# Reading a minibinder's interface, swap by swap

The target is a DUF6881 domain-containing protein from Aliiroseovarius crassostreae.

Target sequence, which may cover just one domain: MYYLKITYKQDFDSMSRVQYCEIGDGLYAMRCIEELRNGQFGCASQEHPTGTNGVVLPQGVFPEKDALWSLEGEFTAEEISRDEFYDVWVRVAVNS

Starting minibinder, 64 residues long: QLLKKFGIDASIVLEALEKVVEKLGVEPNRLTLFFEDEDGKKYFVTAKRKPDGTYEILMAVEIR

Here is the predicted structure of the unmutated complex.
Amino acid sequence: MYYLKITYKQDFDSMSRVQYCEIGDGLYAMRCIEELRNGQFGCASQEHPTGTNGVVLPQGVFPEKDALWSLEGEFTAEEISRDEFYDVWVRVAVNS
Amino acid sequence: QLLKKFGIDASIVLEALEKVVEKLGVEPNRLTLFFEDEDGKKYFVTAKRKPDGTYEILMAVEIR
């Protein structure tokens, strides 16, 4: 299991600014959080793949955590800790 | 042409997107997909839904 933070360099109306992903051992997304361009957040999970604020759980098989993502300059991807992911998740998905 | 810019055949990517939409059971306004071609190359793809209900690929980046 590993955690990604994807930052998008392109300013497209339909794209989030930042995307956080929890990737299971099968290399599928288990949970995700997106920071939208207006500063609001949405989240999705395996239990709710069409989540809040239009956020959809990323589909398909993710690469291994040592893959090279950001060579094209369209976005950056960095591995983050579980604690960093969970901190954001609690704010967005759990906190009331 | 658009296919050369993305480095993959857009029709194959759009077909994969349609299968994901069918699996989800809804038509989201945006979608992220990891796609692997016949040669084993992996791509990170983002797409948006157009007003006519079809999907447009916004970005496709090879992951190495």

The site is made mostly of loops. The binder's first strand forms backbone hydrogen bonds with target Gln59, and its side chains meet a largely nonpolar stretch from target Val56 to Pro63. Its other strands reach target Tyr8, Met15 and Phe75.

All structures and binding outcomes here are computed, not measured. Each candidate carries swaps in the binder and is compared with the template, the best design so far.

## Candidate 1

Binder Leu31 rests on target Val56, and binder Val61 on target Glu74 and Phe75. What happens if we swap leucine 31 to phenylalanine and valine 61 to isoleucine?

The modelled interaction is about the same, so the template stays. Phe31 keeps the old contact, and Ile61 adds target Leu71. Both positions seem to accept a larger nonpolar group without profiting from it.

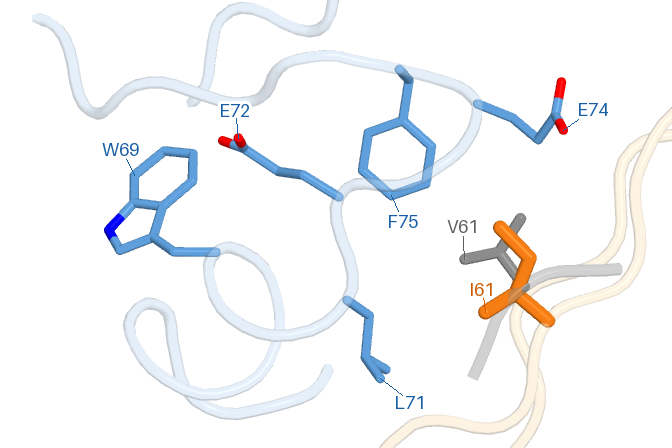
Valine 61 to isoleucine near target Leu71, Glu74 and Phe75, with the old side chain gray, the new one orange and target residues blue. The close-ups each come from a single predicted structure, whose polar contacts are dashed; the text counts only contacts that most of the models share.

## Candidate 2

Binder Met59 lies against target Tyr8, Glu74 and Phe75, while binder Arg64 shares a backbone hydrogen bond with target Leu68. How do methionine 59 to phenylalanine and arginine 64 to alanine fare?

The prediction hardly moves, and neither swap is kept. Phe59 touches target Tyr8 and Met15, and Ala64 has no lasting partner. The terminal hydrogen bond is probably dispensable.

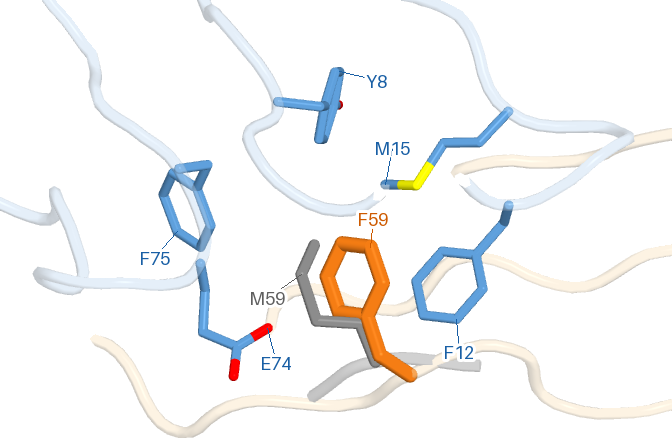
Methionine 59 to phenylalanine among target Tyr8, Met15, Glu74 and Phe75.

## Candidate 3

Binder Leu33 touches target Gln59, and binder Phe44 sits among target Tyr8, Trp69 and Phe75. What would you expect from leucine 33 to serine with phenylalanine 44 to tryptophan?

Predicted binding stays level, leaving the template as it is. Ser33 hydrogen-bonds to the backbone of target Gln59, and Trp44 reaches target Ile6, Pro63, Leu68 and Phe75. Other binder residues lose contact with target Trp69 and Phe75, so the changes may cancel.

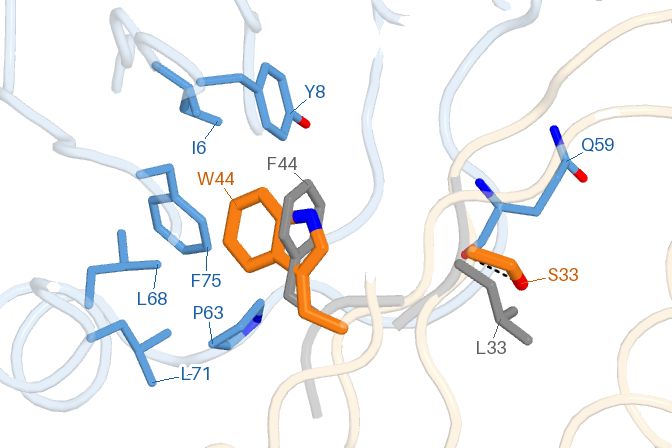
Phenylalanine 44 to tryptophan and leucine 33 to serine, with target Ile6, Gln59, Pro63 and Phe75.

## Candidate 4

Binder Val20 leans on target Gln59, while binder Leu24 only grazes target Pro49, Val56 and Gln59. Which way do valine 20 to leucine and leucine 24 to glutamine take us?

The modelled interaction gets weaker, and both are dropped. The binder cannot be placed reliably, so contacts offer no explanation. Perhaps polar glutamine suits the nearby nonpolar side chains poorly.

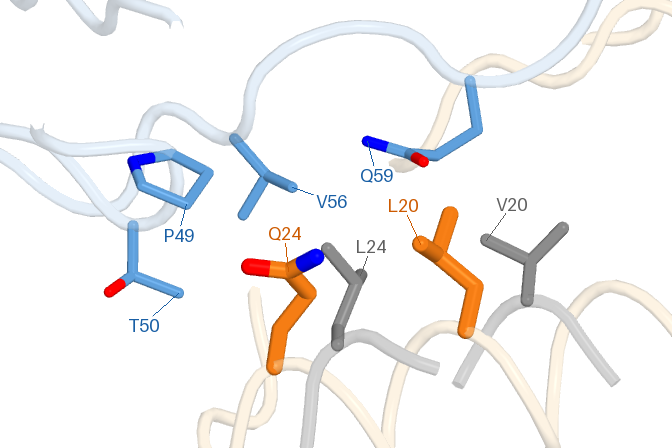
Leucine 24 to glutamine and valine 20 to leucine near target Pro49, Val56 and Gln59.

## Candidate 5

Binder Pro28 touches target Val56. Binder Phe34 pairs its backbone with target Gln59 and covers target Gly60, Val61, Phe62, Pro63 and Trp69. What follows from proline 28 to isoleucine and phenylalanine 34 to tyrosine?

A predicted loss follows, and the template stands. The new pose is uncertain. Removing proline may loosen the binder's loop, or tyrosine's hydroxyl may be costly to bury.

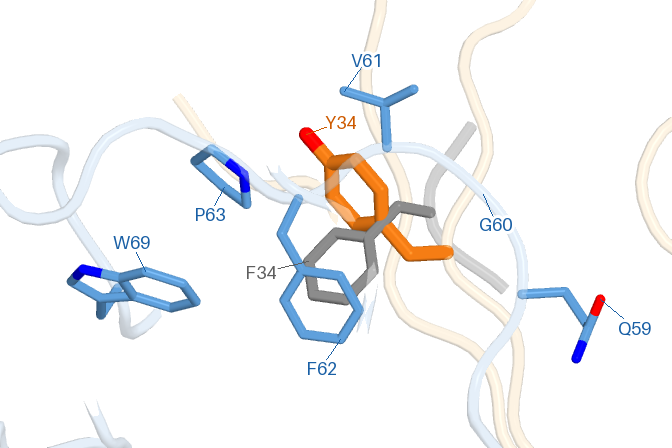
Phenylalanine 34 to tyrosine beside target Gln59, Phe62, Pro63 and Trp69.

## Candidate 6

Binder Lys48 touches target Ser14, and binder Leu58 touches target Met15. With Phe34 still covering the target loop after Gln59, what comes of phenylalanine 34 to aspartate, lysine 48 to glutamate and leucine 58 to phenylalanine?

The modelled interaction gets far weaker, and nothing carries forward. No dependable pose emerges. A charge replacing a ring on nonpolar surface is a plausible cause, though the other swaps may contribute.

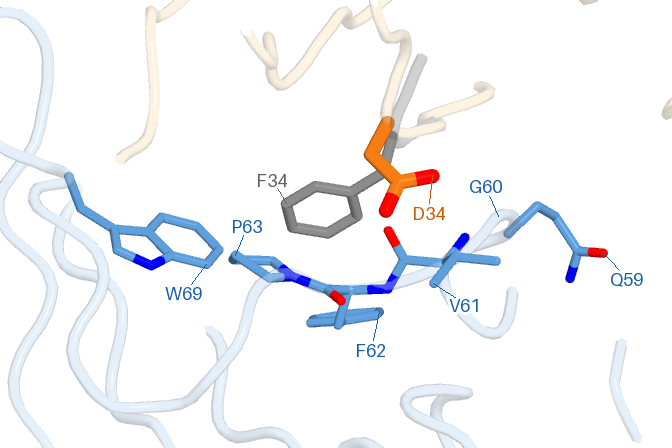
Phenylalanine 34 to aspartate, laid onto the earlier design's pose, near target Gln59, Phe62 and Pro63.

## Candidate 7

Binder Leu33 meets target Gln59, binder Met59 meets target Tyr8, Glu74 and Phe75, and binder Ile63 meets target Pro63 and Trp69. What about leucine 33 to valine, methionine 59 to asparagine and isoleucine 63 to threonine?

This is a predicted loss, so we keep the template. The binder's placement is unclear, but smaller, more polar groups at 59 and 63 may cover the target's rings less well.

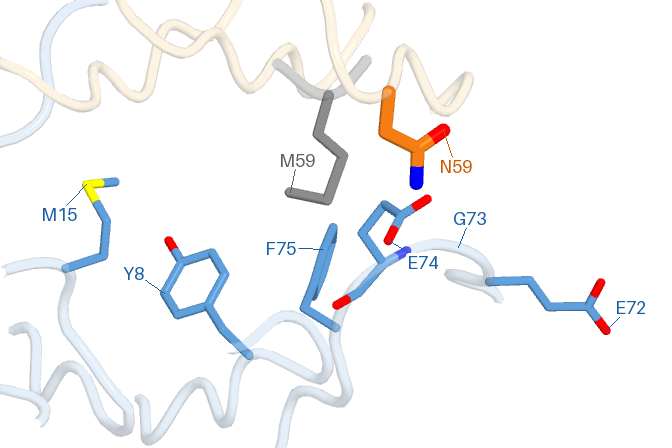
Methionine 59 to asparagine near target Tyr8, Glu74 and Phe75.

## Candidate 8

Take leucine 33 to arginine and leucine 58 to phenylalanine, where the old side chains touch target Gln59 and Met15 respectively. How does the interface respond?

Predicted binding weakens, and the pair is set aside. There is no trustworthy pose to inspect. A long, charged arginine might crowd the strand pairing, but this candidate cannot separate the swaps.

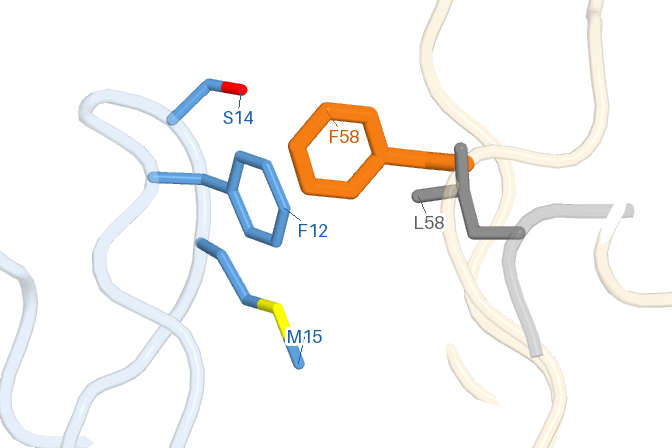
Leucine 58 to phenylalanine beside target Phe12, Ser14 and Met15.

## Candidate 9

Binder Leu24 brushes target Pro49, Val56 and Gln59, and binder Leu33 rests on that same glutamine. What do leucine 24 to histidine and leucine 33 to histidine bring?

They bring a predicted loss and are not kept. With the pose unresolved, we can only suspect that these polar rings fit awkwardly or lack hydrogen-bond partners.

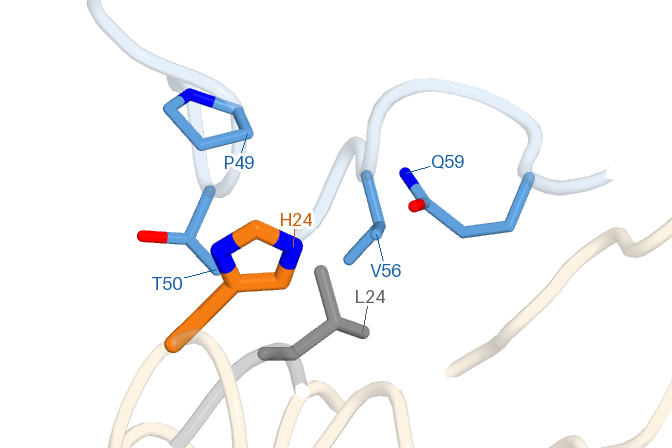
Leucine 24 to histidine near target Pro49, Thr50, Val56 and Gln59.

## Candidate 10

Binder Val26 touches target Thr50, whereas binder Glu38 has no regular partner on the target. Where do valine 26 to threonine and glutamate 38 to aspartate leave us?

The modelled interaction is essentially unchanged, and the template remains. Thr26 still meets target Thr50, and Asp38 stays free. These loop swaps probably preserve enough shape to matter little.

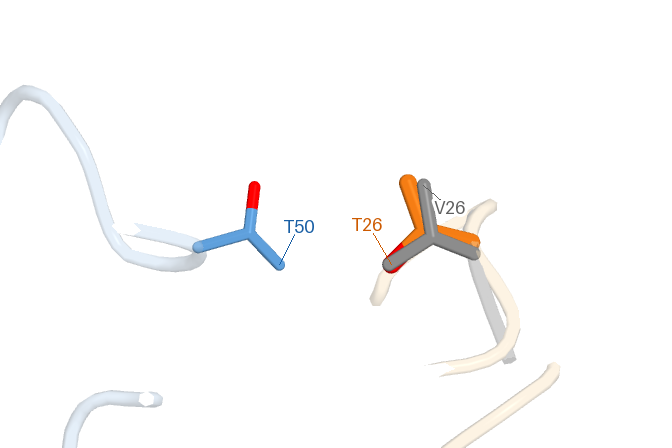
Valine 26 to threonine beside target Thr50.

## Candidate 11

Binder Val20, Leu58 and Arg64 contact target Gln59, Met15 and Leu68 respectively. How would you judge valine 20 to isoleucine, leucine 58 to phenylalanine and arginine 64 to lysine?

The prediction is roughly a tie, and none is adopted. Ile20 keeps its contact, Phe58 adds target Phe12, Lys64 only skims target Ala67 and Leu68, and binder Phe34 loses target Gly60. Phe58 appears tolerable, which shifts suspicion in candidates 6 and 8 toward its companions.

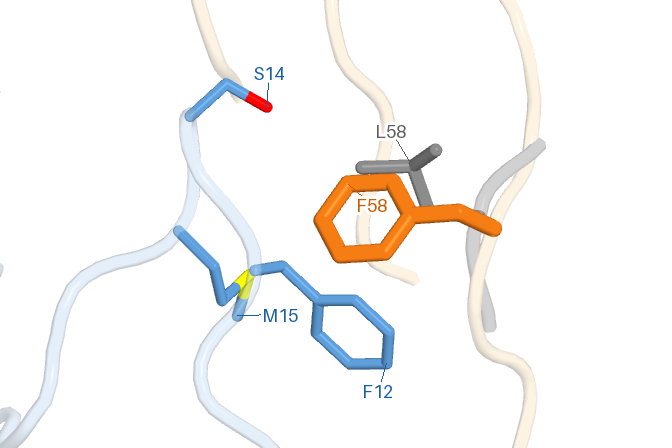
Leucine 58 to phenylalanine with target Phe12, Ser14 and Met15.

## Candidate 12

Binder Arg30 hydrogen-bonds to target Ser16 and forms a salt bridge with target Glu34. The binder's own Phe34 lies along target Gly60 to Pro63. What is the effect of arginine 30 to leucine and phenylalanine 34 to methionine?

The modelled interaction gets weaker, so the template holds. No pose is convincing. Leucine cannot make arginine's polar bonds, and methionine lacks a flat ring, so either could be responsible.

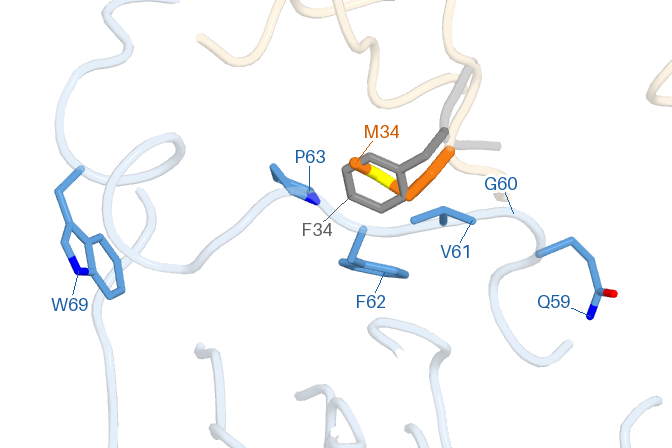
Phenylalanine 34 to methionine near target Gly60, Phe62, Pro63 and Trp69.

## Candidate 13

Neither Leu2 in the binder's first helix nor Lys42 in its second strand touches the target consistently. What should we expect of leucine 2 to arginine and lysine 42 to arginine?

The predicted gain is large, and this candidate becomes the template. Arg42 now lies against target Pro63, while Arg2 makes no lasting contact. Arginine's flat guanidinium group may suit the proline ring, but that contact hardly explains so large a change, and neither swap is tested alone.

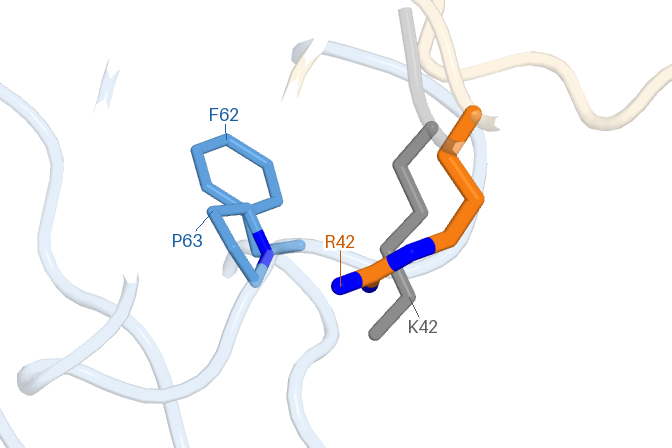
Lysine 42 to arginine beside target Phe62 and Pro63.

## Candidate 14

Binder Leu33 rests on target Gln59, and binder Arg42 on target Pro63. What happens with leucine 33 to glutamine and arginine 42 to tyrosine?

Predicted binding falls sharply, and both are discarded. Gln33 touches target Gln59 and hydrogen-bonds to its backbone, and Tyr42 meets target Phe62 and Pro63. However, binder Thr32 and Phe34 lose their backbone bonds to target Gln59, and Thr32 leaves target Pro58. The new contacts probably cannot repay the lost strand pairing.

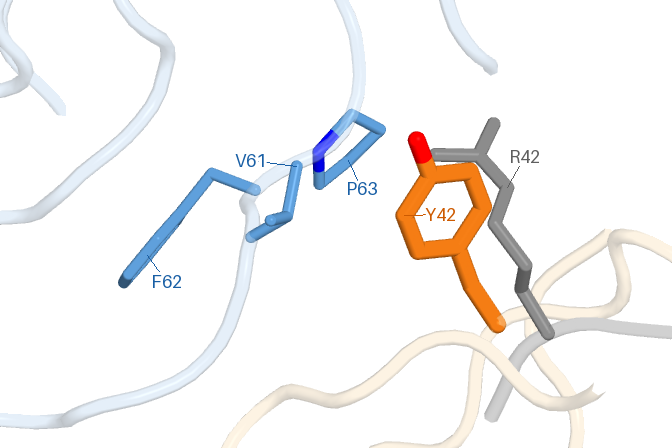
Arginine 42 to tyrosine near target Val61, Phe62 and Pro63.

## Candidate 15

In this template, binder Val26 just grazes target Thr50, and binder Leu14 and Asn29 have no firm target contacts. How do leucine 14 to tyrosine, valine 26 to lysine and asparagine 29 to methionine turn out?

The modelled interaction gets stronger, and all three enter the template. Met29 settles on target Val56, and binder Arg30 gains contact with target Gly54. Tyr14 and Lys26 have no steady target partners, so methionine's nonpolar packing is the likeliest explanation, though it is not isolated.

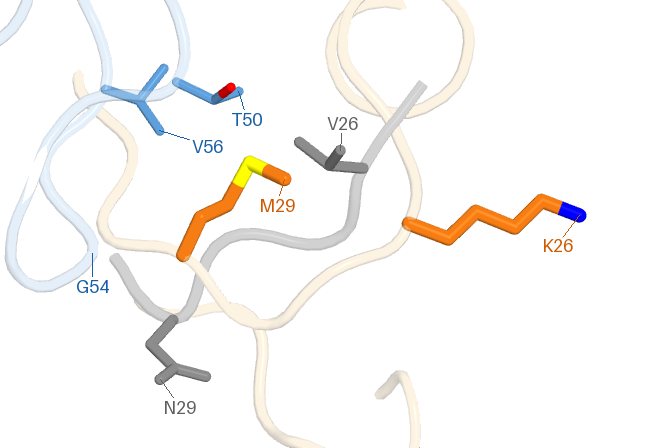
Valine 26 to lysine and asparagine 29 to methionine, with target Thr50, Gly54 and Val56.

## Candidate 16

Binder Met29 now covers target Val56, and binder Thr46 touches target Tyr8. What do you make of methionine 29 to arginine with threonine 46 to serine?

The result is a large predicted loss, and the template is retained. Arg29 finds no stable contact, and Ser46 scarcely reaches target Met15. Binder Ile63 gains target Leu71, but binder Arg30, Thr32 and Phe44 lose contacts with target Gly54, Gln19 and Tyr8 respectively. Thinner packing at target Val56 and Tyr8 may unsettle the neighbouring interface.

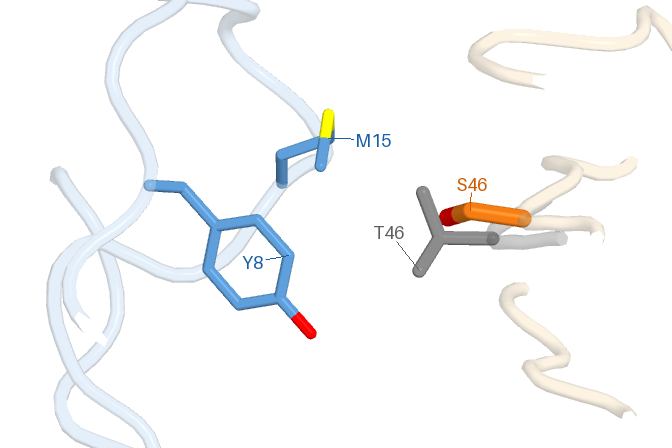
Threonine 46 to serine near target Tyr8 and Met15.

## Candidate 17

Binder Lys23 hydrogen-bonds to target Gln59. Binder Arg30 engages target Ser14, Ser16, Glu34, Leu36 and Gly54, and binder Thr32 engages target Gln19, Pro58 and Gln59. What comes of lysine 23 to glutamate, arginine 30 to lysine and threonine 32 to serine?

The modelled interaction gets much weaker, and none is kept. Glu23 disengages, Lys30 retains only target Ser16 and Glu34, and Ser32 loses the hydrogen bond to target Gln19. Binder Lys26 gains a bond to target Thr50, while binder Thr46 leaves target Tyr8. Preserving a charge or a hydroxyl seems insufficient to preserve this network, although the charge reversal at 23 may matter too.

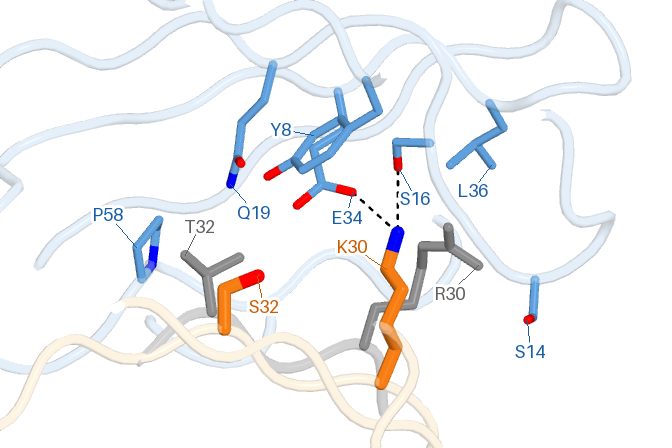
Arginine 30 to lysine and threonine 32 to serine, with target Ser16, Gln19, Glu34 and Pro58.

## Candidate 18

Binder Leu24 now lies against target Pro49 and Gln59, while binder Glu27 has no settled contact. Which way does the prediction go for leucine 24 to tyrosine and glutamate 27 to lysine?

We get a predicted gain, and both join the template. Tyr24 spans target Pro49, Thr50, Val56 and Gln59, and Lys27 touches and hydrogen-bonds to target Thr50. Binder Arg30 adds contact with target Val55 and a backbone bond to target Val56, though binder Val20 leaves target Gln59. Together, the broad ring and long lysine probably secure this target loop better.

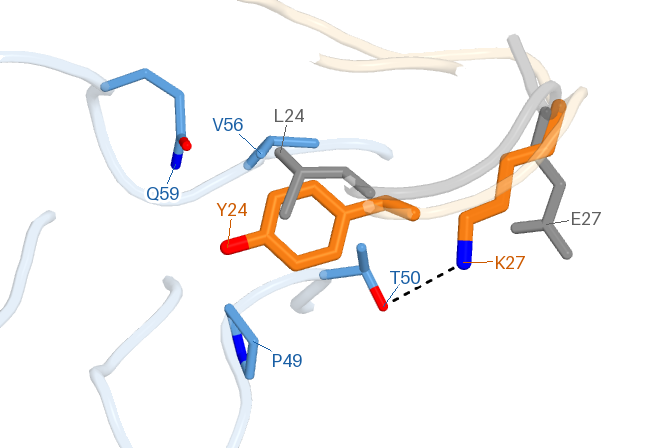
Leucine 24 to tyrosine and glutamate 27 to lysine, with target Pro49, Thr50, Val56 and Gln59.

## Candidate 19

Binder Phe34 covers target Gly60 to Pro63, and binder Phe44 meets target Tyr8, Leu68 and Phe75. What results from phenylalanine 34 to tyrosine and phenylalanine 44 to leucine?

The predicted loss is large, and neither is adopted. Tyr34 keeps its backbone bond but loses target Val61, and Leu44 reaches only target Phe75. Elsewhere, binder Val20 regains target Gln59, binder Arg42 bonds to the backbone of target Val61, and binder Arg30 loses target Val55. Leucine may underfill its pocket, and the hydroxyl may displace the ring at 34.

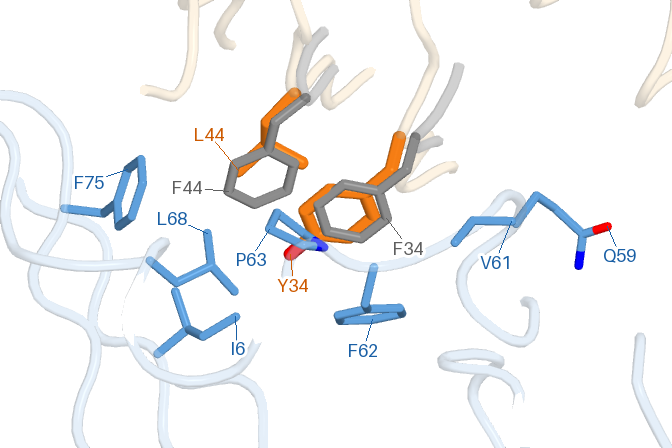
Phenylalanine 34 to tyrosine and phenylalanine 44 to leucine near target Val61, Pro63, Leu68 and Phe75.

## What this target wants

The best design overall is candidate 18, whose modelled interaction is far stronger than the starting design's. It carries Arg2 and Arg42 from candidate 13, Tyr14, Lys26 and Met29 from candidate 15, and its own Tyr24 and Lys27.

Final sequence: QRLKKFGIDASIVYEALEKVVEKYGKKPMRLTLFFEDEDGKRYFVTAKRKPDGTYEILMAVEIR

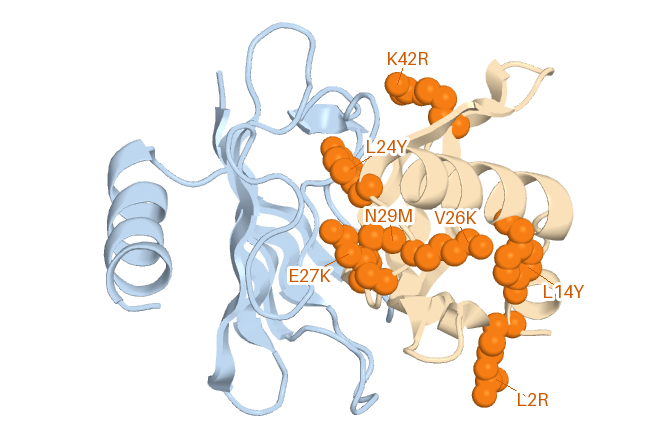
The whole final complex, with the target pale blue, the binder pale orange and side chains that differ from the start as orange spheres.

The predictions favor a binder strand that pairs with the target's backbone, through binder position 30 at target Gly54 and Val56, and binder positions 32 and 34 at target Gln59. On that strand they favor arginine at 30 for the polar network around target Ser16 and Glu34, threonine at 32 for target Gln19, and phenylalanine at 34 for the nonpolar loop. Binder position 44 appears to need a large aromatic group facing target Leu68 and Phe75.

Around this core, predicted gains accompany arginine at binder position 42 against target Pro63, methionine at 29 against target Val56, and tyrosine at 24 with lysine at 27 around target Thr50. All arrive with other swaps, so their individual shares are unknown.

The predictions disfavor candidates that break the strand pairing, replace binder Arg30 or Phe34, or thin the packing at target Tyr8 and Val56. Leucine is the safest choice at binder position 33, where only serine appears in a candidate without a predicted loss. Extra bulk at binder positions 31, 58 and 61 seems tolerated but brings no clear computed benefit.